Designing a minibinder for an Acinetobacter transcriptional regulator

The target is a transcriptional regulator domain protein from the Acinetobacter calcoaceticus/baumannii complex.

Target sequence: MGSLYEYFKNKEEIYDAMNHYFVSEILDMIKELTPTILELELEPVIEMIFYTFSDLLKKNNDRYLTVLRYAGELQYDKYIPKIEQALMEVIMKYMMHNPKYLKINNLPVITYICINSGIFNVARHLILPNPFISFDEMVQGLTTMIMSYINTEMAKSEDQS

Starting binder: EYDKEDEKDLVKYATQWPLRVFRLKREYRDDDDDDDDDDDLLDELRELYGELKNAIKKFTNDYYVWWLKVLAKLLKEVIDDLEDDDDDDD

Structure prediction before any mutation:
């Protein structure tokens, strides 16, 4: 009975350490991508971010899938905001180099919806043992959705005068 | 305390600072004077940074506070880069 309690406590501590490391690798990858994306058009940037995450996960086999499946409610509050902040920084840096997007009236709302939609869809796709759609189909759909949203909001801003 | 509509307007104003900087650079490029342009730009960025720090203390919407904190971090990097260029003179 005591060894069973310590087994689960140690397992949770191991998964927390693995999740911390996984998040650190995500944050480092986002930082390393940033100089490359600033000169690209937006649609390739969106796709590059998603496929770079995919490559990171493939290099580590199933270790990160195990972490995601055990992330639970406690680790969501601890680690997702760090990923959100890193993505927000990348998006802001991109827009400072491509300032036409800064004219969008509700840019913080768009950014919130796009980041959280992307994180949720990637996480759900990776947690499912048999995903309902391919990773490529998910990325294409999200990219189309994000580009359509941004183009619509850009058109609204240009009609204000 | 700011209300929600004031917070939205201030966030939009703060987020659009690069558009104002871009317009200033176009005006100064029509003129042949480089030295004063960098000092004026740096002063405007420092003023904006101060405004962001004040808004971060007073805003009530946690997501707008978070957005302004990220924006302030990036603006500070730009300010530091401009100050380093002035200091590294040889």
């Amino acid at each position: 009975m005591g060894s069973l309690y310590e087994y689960f406590k140690n397992k949770e501590e191991i998964y927390d350490a693995m999740n911390h490391y996984f998040v650190s690798e995500i944050l480092d990858m986002i930082k390393e991508l940033t100089p490359t994306i600033l000169e690209l058009e937006l649609e390739p940037v969106i796709e590059m971010i998603f496929y770079t995450f995919s490559d990171l996960l493939k290099k580590n086999n199933d270790r990160y899938l195990t972490v995601l499946r055990y992330a639970g409610e406690l680790q969501y509050d601890k680690y997702i905001p760090k990923i959100e902040q890193a993505l927000m920084e990348v998006i802001m840096k991109y827009m400072m180099h491509n300032p036409k997007y800064l004219k969008i009236n509700n840019l913080p709302v768009i950014t919130y919806i796009c980041i959280n939609s992307g994180i949720f869809n990637v996480a759900r796709h990776l947690i499912l043992p048999n995903p309902f759609i391919s990773f490529d189909e998910m990325v294409q759909g999200l990219t189309t959705m994000i580009m359509s949203y941004i183009n619509t909001e850009m058109a609204k801003s240009e009609d204000q005068s | 305390e700011y209300d929600k509509e004031d917070e939205k307007d201030l966030v939009k104003y703060a987020t659009q600072w690069p558009l104002r900087v871009f317009r200033l650079k176009r005006e100064y490029r029509d003129d042949d004077d480089d030295d004063d342009d960098d000092d004026d730009l740096l002063d405007e960025l420092r003023e904006l940074y101060g405004e962001l720090k004040n808004a971060i203390k007073k805003f009530t919407n946690d997501y707008y506070v978070w957005w302004l904190k990220v924006l302030a971090k990036l603006l500070k990097e730009v300010i530091d880069d401009l100050e380093d260029d002035d200091d590294d003179d040889d």

Every structure here, and every gain, loss or tie, is a computed estimate rather than a measurement.

Q: In helix 3 of the binder, W67 rests against target M92, L107, P108 and T111, and L71 against M92. What follows from W to M at position 67 and L to V at position 71?

A: The variant greatly underperforms the starting design in silico. It cannot be placed reliably on the target, perhaps because smaller side chains leave this hydrophobic patch underfilled.

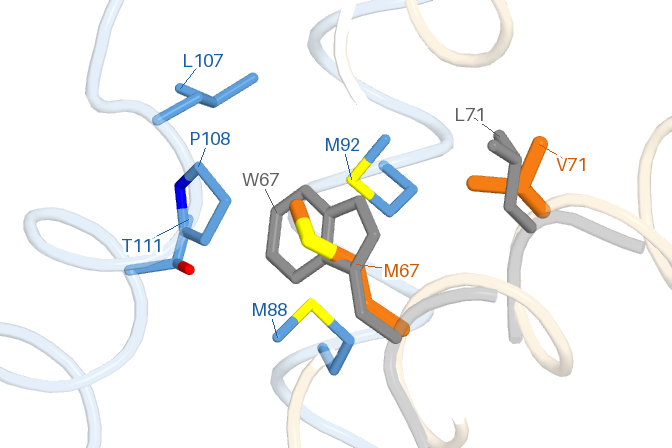
W to M at position 67 and L to V at position 71 near target M92 and P108, with old side chains gray, new ones orange and target residues blue. These views use one predicted model apiece and draw its polar contacts as dashes; the description keeps to bonds found in a majority of the models.

Q: Binder Q16, in helix 1, hydrogen-bonds to the backbone of target L102, while binder K73 forms a salt bridge with target E89. What about Q to N at position 16 with K to E at position 73?

A: The pair is predicted to weaken binding. The shorter N16 loses its hold, and E73 puts negative charge beside E89. Either could be responsible.

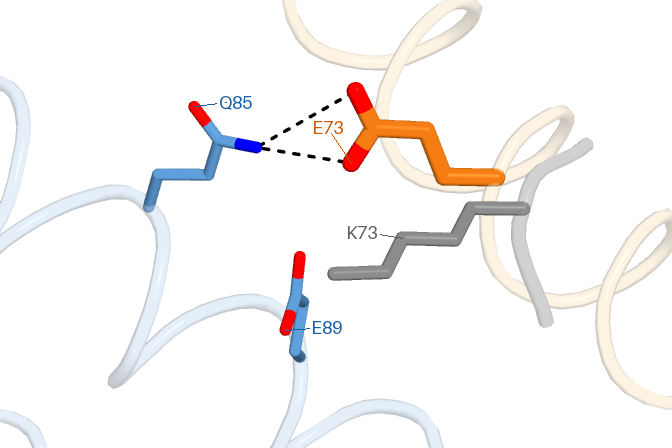
K to E at position 73, with target Q85 and E89.

Q: Binder P18 touches target M96 and L102. How does P to Y at position 18 fare?

A: It outperforms the starting design in silico and becomes the incumbent. Y18 also reaches target M92, and binder V21 and F22 now meet M96, although helix 1 loses its hydrogen bonds to N105 and L102. The larger ring probably covers the hydrophobic surface better, and removing proline may steady the helix.

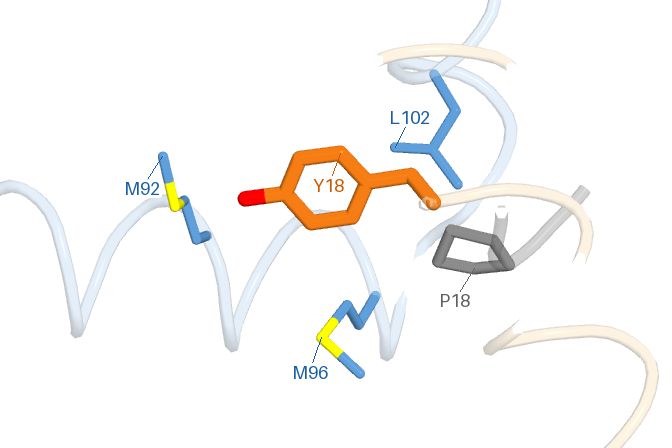
P to Y at position 18, with target M92, M96 and L102.

Q: Binder R23 has no lasting contact, while binder L74 lies against target E89, M92 and K93. What comes of R to Q at position 23 and L to I at position 74?

A: Predicted binding weakens. Q23 stays clear of the target, I74 trades E89 for M96, and binder Y18 loses M92. Isoleucine's branching may disturb the neighboring packing in this design.

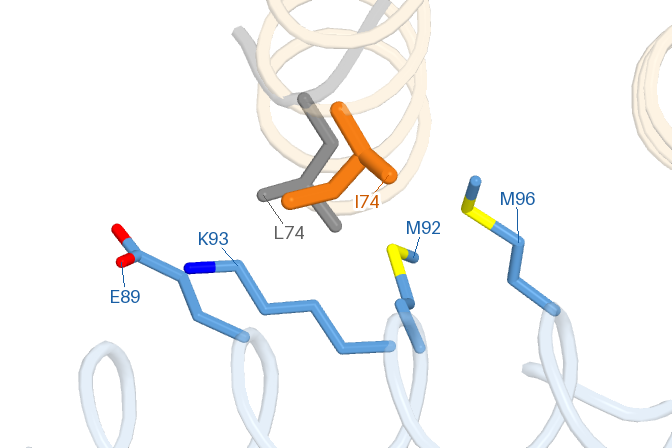
L to I at position 74, with target E89, M92, K93 and M96.

Q: Binder K12 grazes target N105, and binder F22 sits against target M96, P99 and L102. Suppose we make K to R at position 12 and F to Y at position 22?

A: This underperforms the incumbent by a wide margin in silico. R12 settles against N105, but Y22 keeps only M96. Reduced hydrophobic coverage may matter, though neither substitution is isolated.

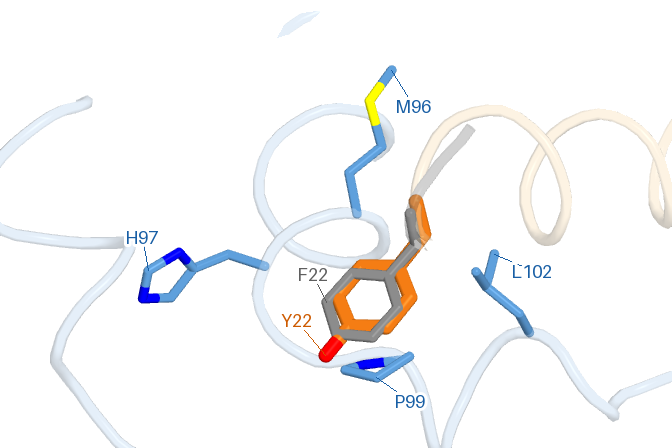
F to Y at position 22, with target M96, P99 and L102.

Q: Binder L19 now only brushes target L102, and binder K73 still pairs with target E89. What do L to G at position 19 and K to S at position 73 do?

A: They are predicted to weaken binding greatly. G19 skims M96 and L102, S73 gives up the salt bridge, and binder Y18 slips off M92 and L102. Glycine may loosen helix 1, compounding the lost charge pair.

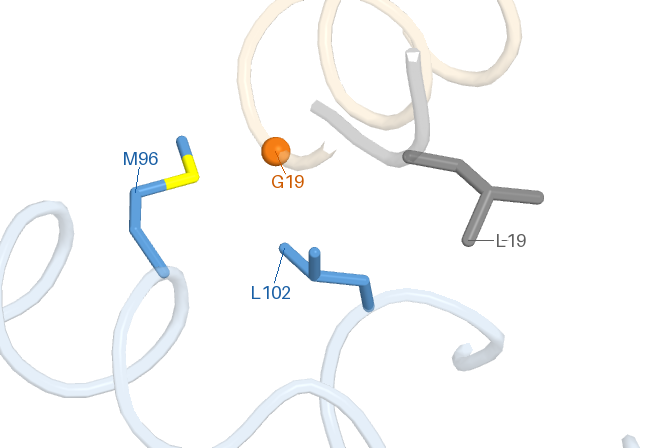
L to G at position 19, with target M96 and L102.

Q: Binder F22 touches target M96, P99 and L102. Binder W67 covers target M88, M92, L107 and P108 and hydrogen-bonds to T111. How about F to Y at position 22 with W to Y at position 67?

A: In silico, the variant underperforms heavily. No dependable bound arrangement emerges. Tyrosine may be too small to stand in for tryptophan, but both substitutions remain suspects.

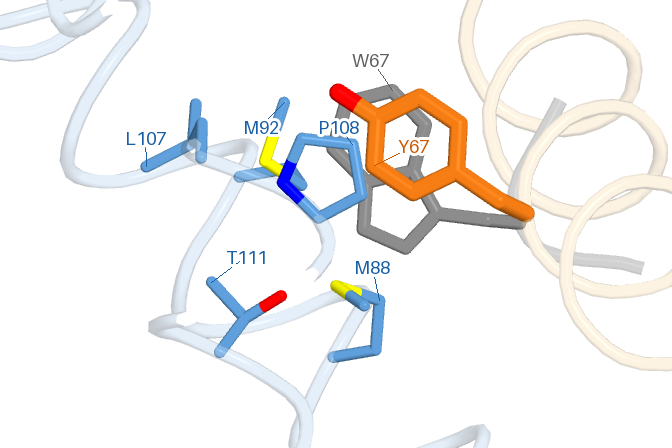
W to Y at position 67, with target M88, M92, L107, P108 and T111.

Q: Binder Y18 contacts target M92, M96 and L102, while binder V78 makes no regular contact. What happens with Y to F at position 18 and V to M at position 78?

A: The pair is predicted to strengthen binding, and both substitutions carry forward. F18 lies among target M92, M95, M96 and L107, and M78 reaches M96. Dropping a hydroxyl and lengthening a nonpolar side chain could each suit this methionine-rich surface.

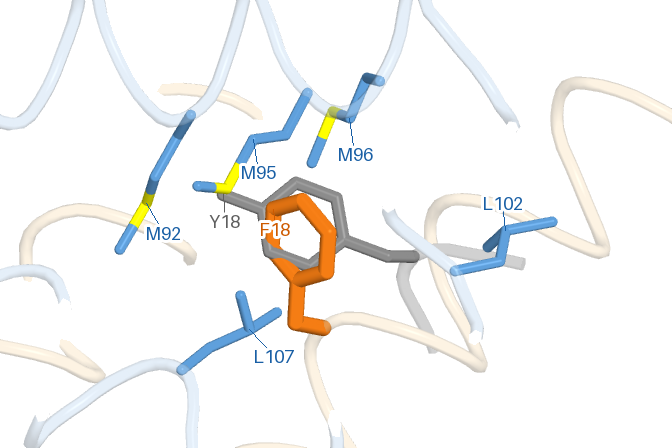
Y to F at position 18, with target M92, M95, M96, L102 and L107.

Q: Binder W66 leans on target E84, Q85 and M88. What does W to M at position 66 change?

A: Predicted binding is about the same, so the incumbent stays. M66 keeps Q85 and M88, suggesting that this site does not need a large ring.

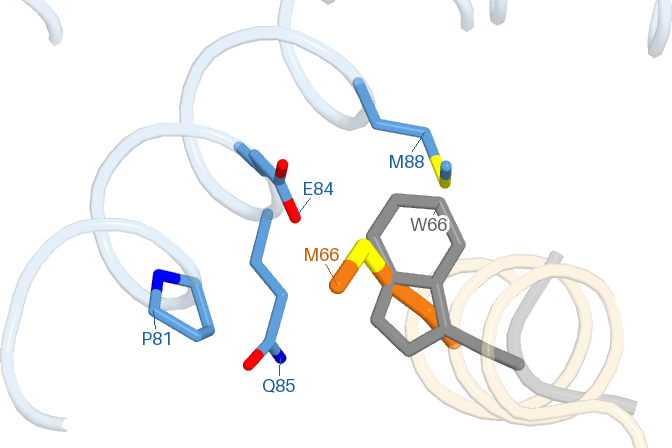
W to M at position 66, with target P81, E84, Q85 and M88.

Q: Binder W66 still meets target E84, Q85 and M88, and L74 meets E89, M92 and K93. What if W to M at position 66 comes with L to I at position 74?

A: The combination outperforms the incumbent in silico and replaces it. M66 spans target P81, E84, Q85 and M88, I74 touches M92, K93 and M96, and binder A14 and T15 gain P108. Since M66 alone was neutral and I74 appeared in an earlier loss, isoleucine's benefit seems to depend on its surroundings.

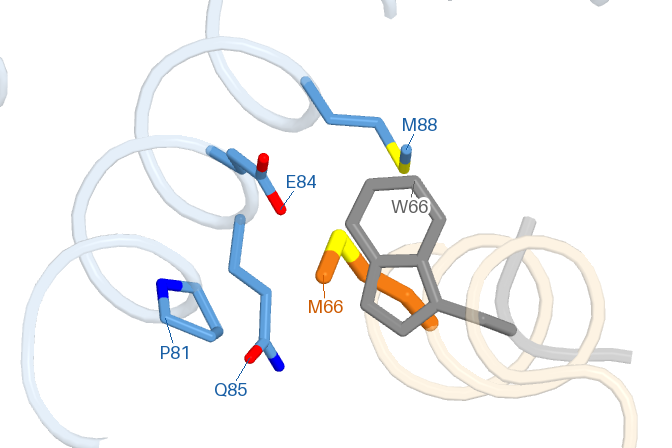
W to M at position 66, with target P81, E84, Q85 and M88.

Q: Neither binder R23 nor R26 stays in touch with the target. Do R to Q at position 23 and R to V at position 26 matter?

A: The variant ties in silico and is not kept. The new residues also miss the target, which probably explains the tolerance.

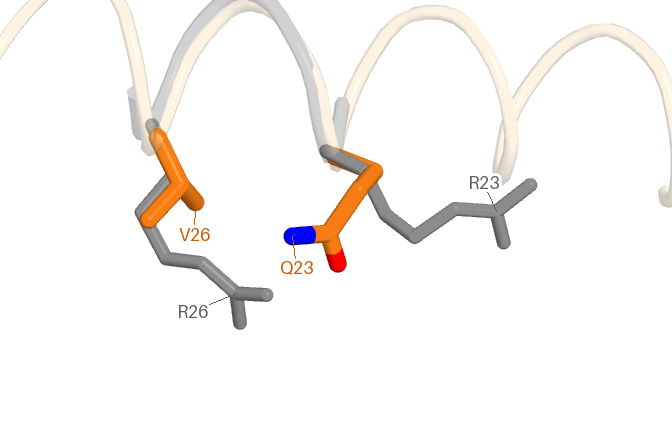
R to Q at position 23 and R to V at position 26, with no target residue close enough to draw.

Q: Binder L19 now has no persistent contact either. What about L to G at position 19 alone?

A: It is predicted to weaken binding. G19 is likewise out of contact, but binder V11, A14 and T15 all lose target P108. Glycine favors helices poorly, so the cost plausibly comes through the shape of helix 1.

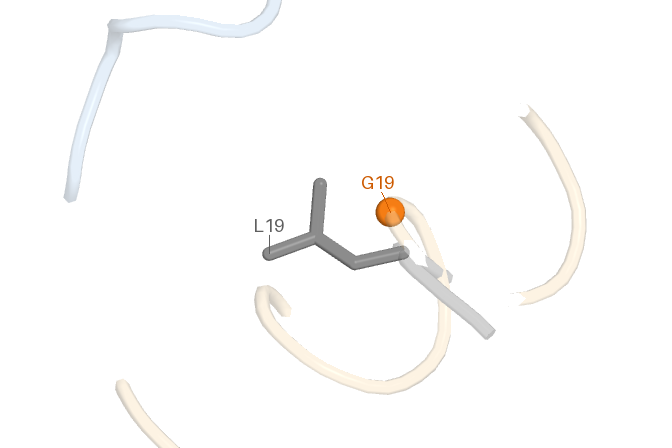
L to G at position 19, with no target residue close enough to draw.

Q: Binder M66 lies along target P81, E84, Q85 and M88, and W67 against M88, M92, P108 and T111. How do M to S at position 66 and W to F at position 67 fare?

A: A large weakening of binding is predicted. S66 offers only a hydrogen bond to Q85, and F67 loses T111. Shrinking both neighbors probably sacrifices too much buried surface.

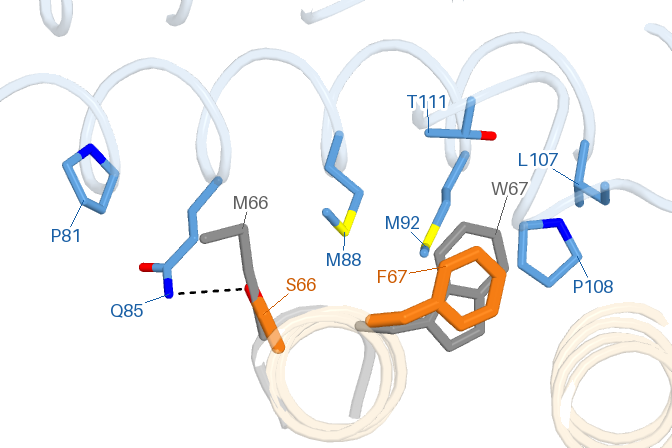
M to S at position 66 and W to F at position 67, with target Q85, M88, M92, P108 and T111.

Q: Binder F22 still touches target M96, P99 and L102, while R23 touches nothing steadily. What results from F to Y at position 22 with R to Q at position 23?

A: Predicted binding holds about level, and the incumbent remains. Q23 makes no contact, and Y22 preserves the contacts of F22, so the hydroxyl appears tolerable here despite the earlier losses involving it.

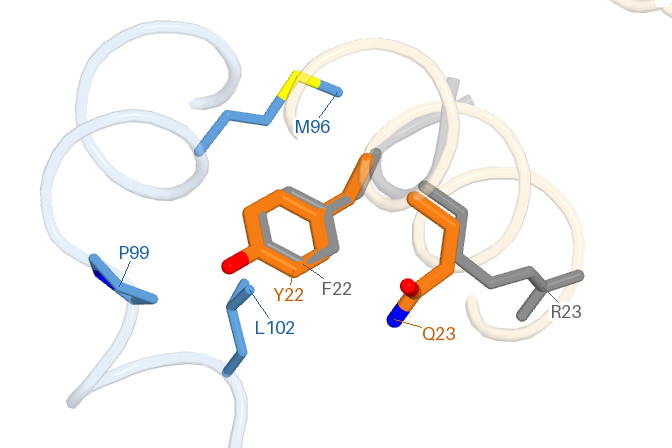
F to Y at position 22 and R to Q at position 23, with target M96, P99 and L102.

Q: Binder R29 grazes target M96 and H97. Binder E77 forms a salt bridge with target K93 but sits near the like-charged E89. What follows from R to K at position 29 and E to Q at position 77?

A: The pair underperforms in silico. K29 just brushes H97, Q77 hydrogen-bonds to E89 and K93, and binder A14 and T15 lose P108. The salt bridge may be worth more than relief from repulsion, though K29 could contribute.

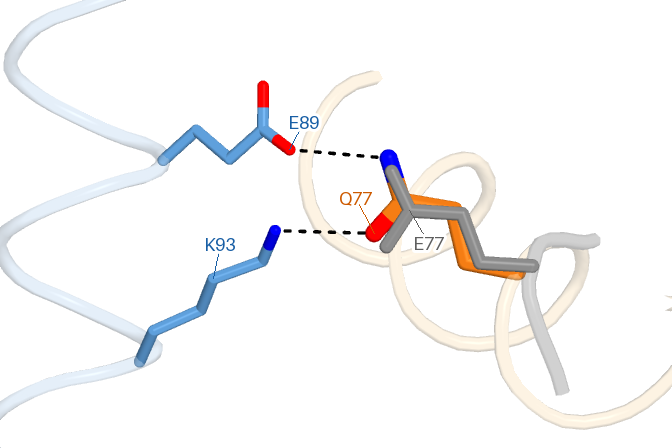
E to Q at position 77, with target E89 and K93.

Q: Binder K12 no longer holds any target residue. What does K to R at position 12 do alone?

A: Predicted binding is essentially unchanged, and the substitution is not adopted. R12 also stays off the target, so either positive side chain seems acceptable.

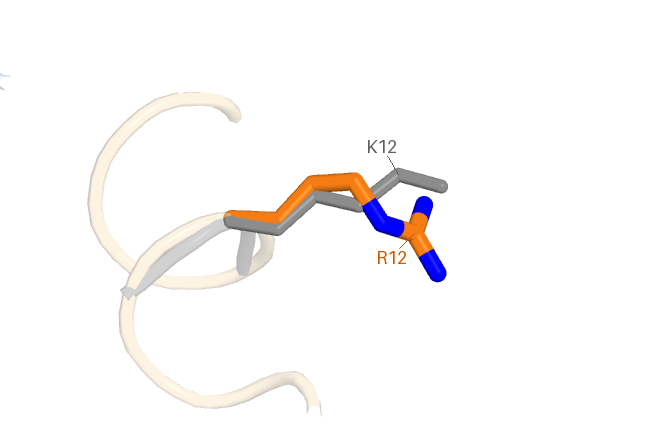
K to R at position 12, with no target residue close enough to draw.

The best design overall carries F18, M66, I74 and M78. It far outperforms the start in silico, with a confidently modelled interface.

Final binder: EYDKEDEKDLVKYATQWFLRVFRLKREYRDDDDDDDDDDDLLDELRELYGELKNAIKKFTNDYYVMWLKVLAKILKEMIDDLEDDDDDDD

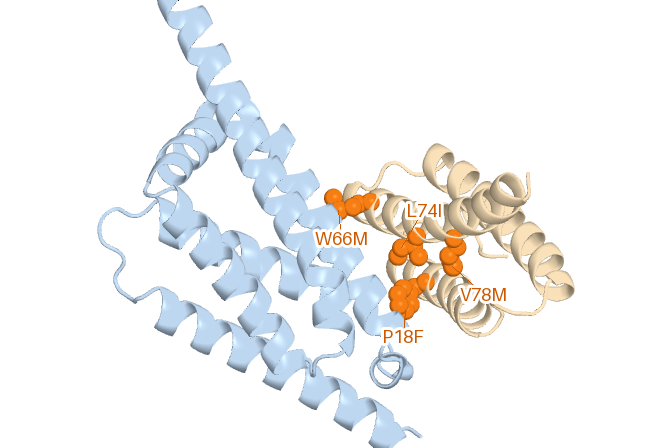
The final complex, with the target pale blue, the binder pale orange and side chains that differ from the start as orange spheres.

For this target, the predictions favor broad nonpolar coverage of M88, M92, M96, L102 and P108. On binder helix 1, that means an aromatic ring at 18, F or Y at 22, and V11, A14 and T15 against target P108. On helix 3, it means W67 supported by Y63, V70 and L71, a substantial side chain such as methionine at 66, and isoleucine at 74 alongside M66. M78 arrived with a gain but has no steady contact in the final model.

The predictions also favor keeping binder K73 and E77 opposite target E89 and K93, while binder positions 12, 23 and 26 look tolerant. They argue against glycine at 19, even out of contact, and against serine at 66 or smaller residues at 67, although those last substitutions were only ever tested in pairs.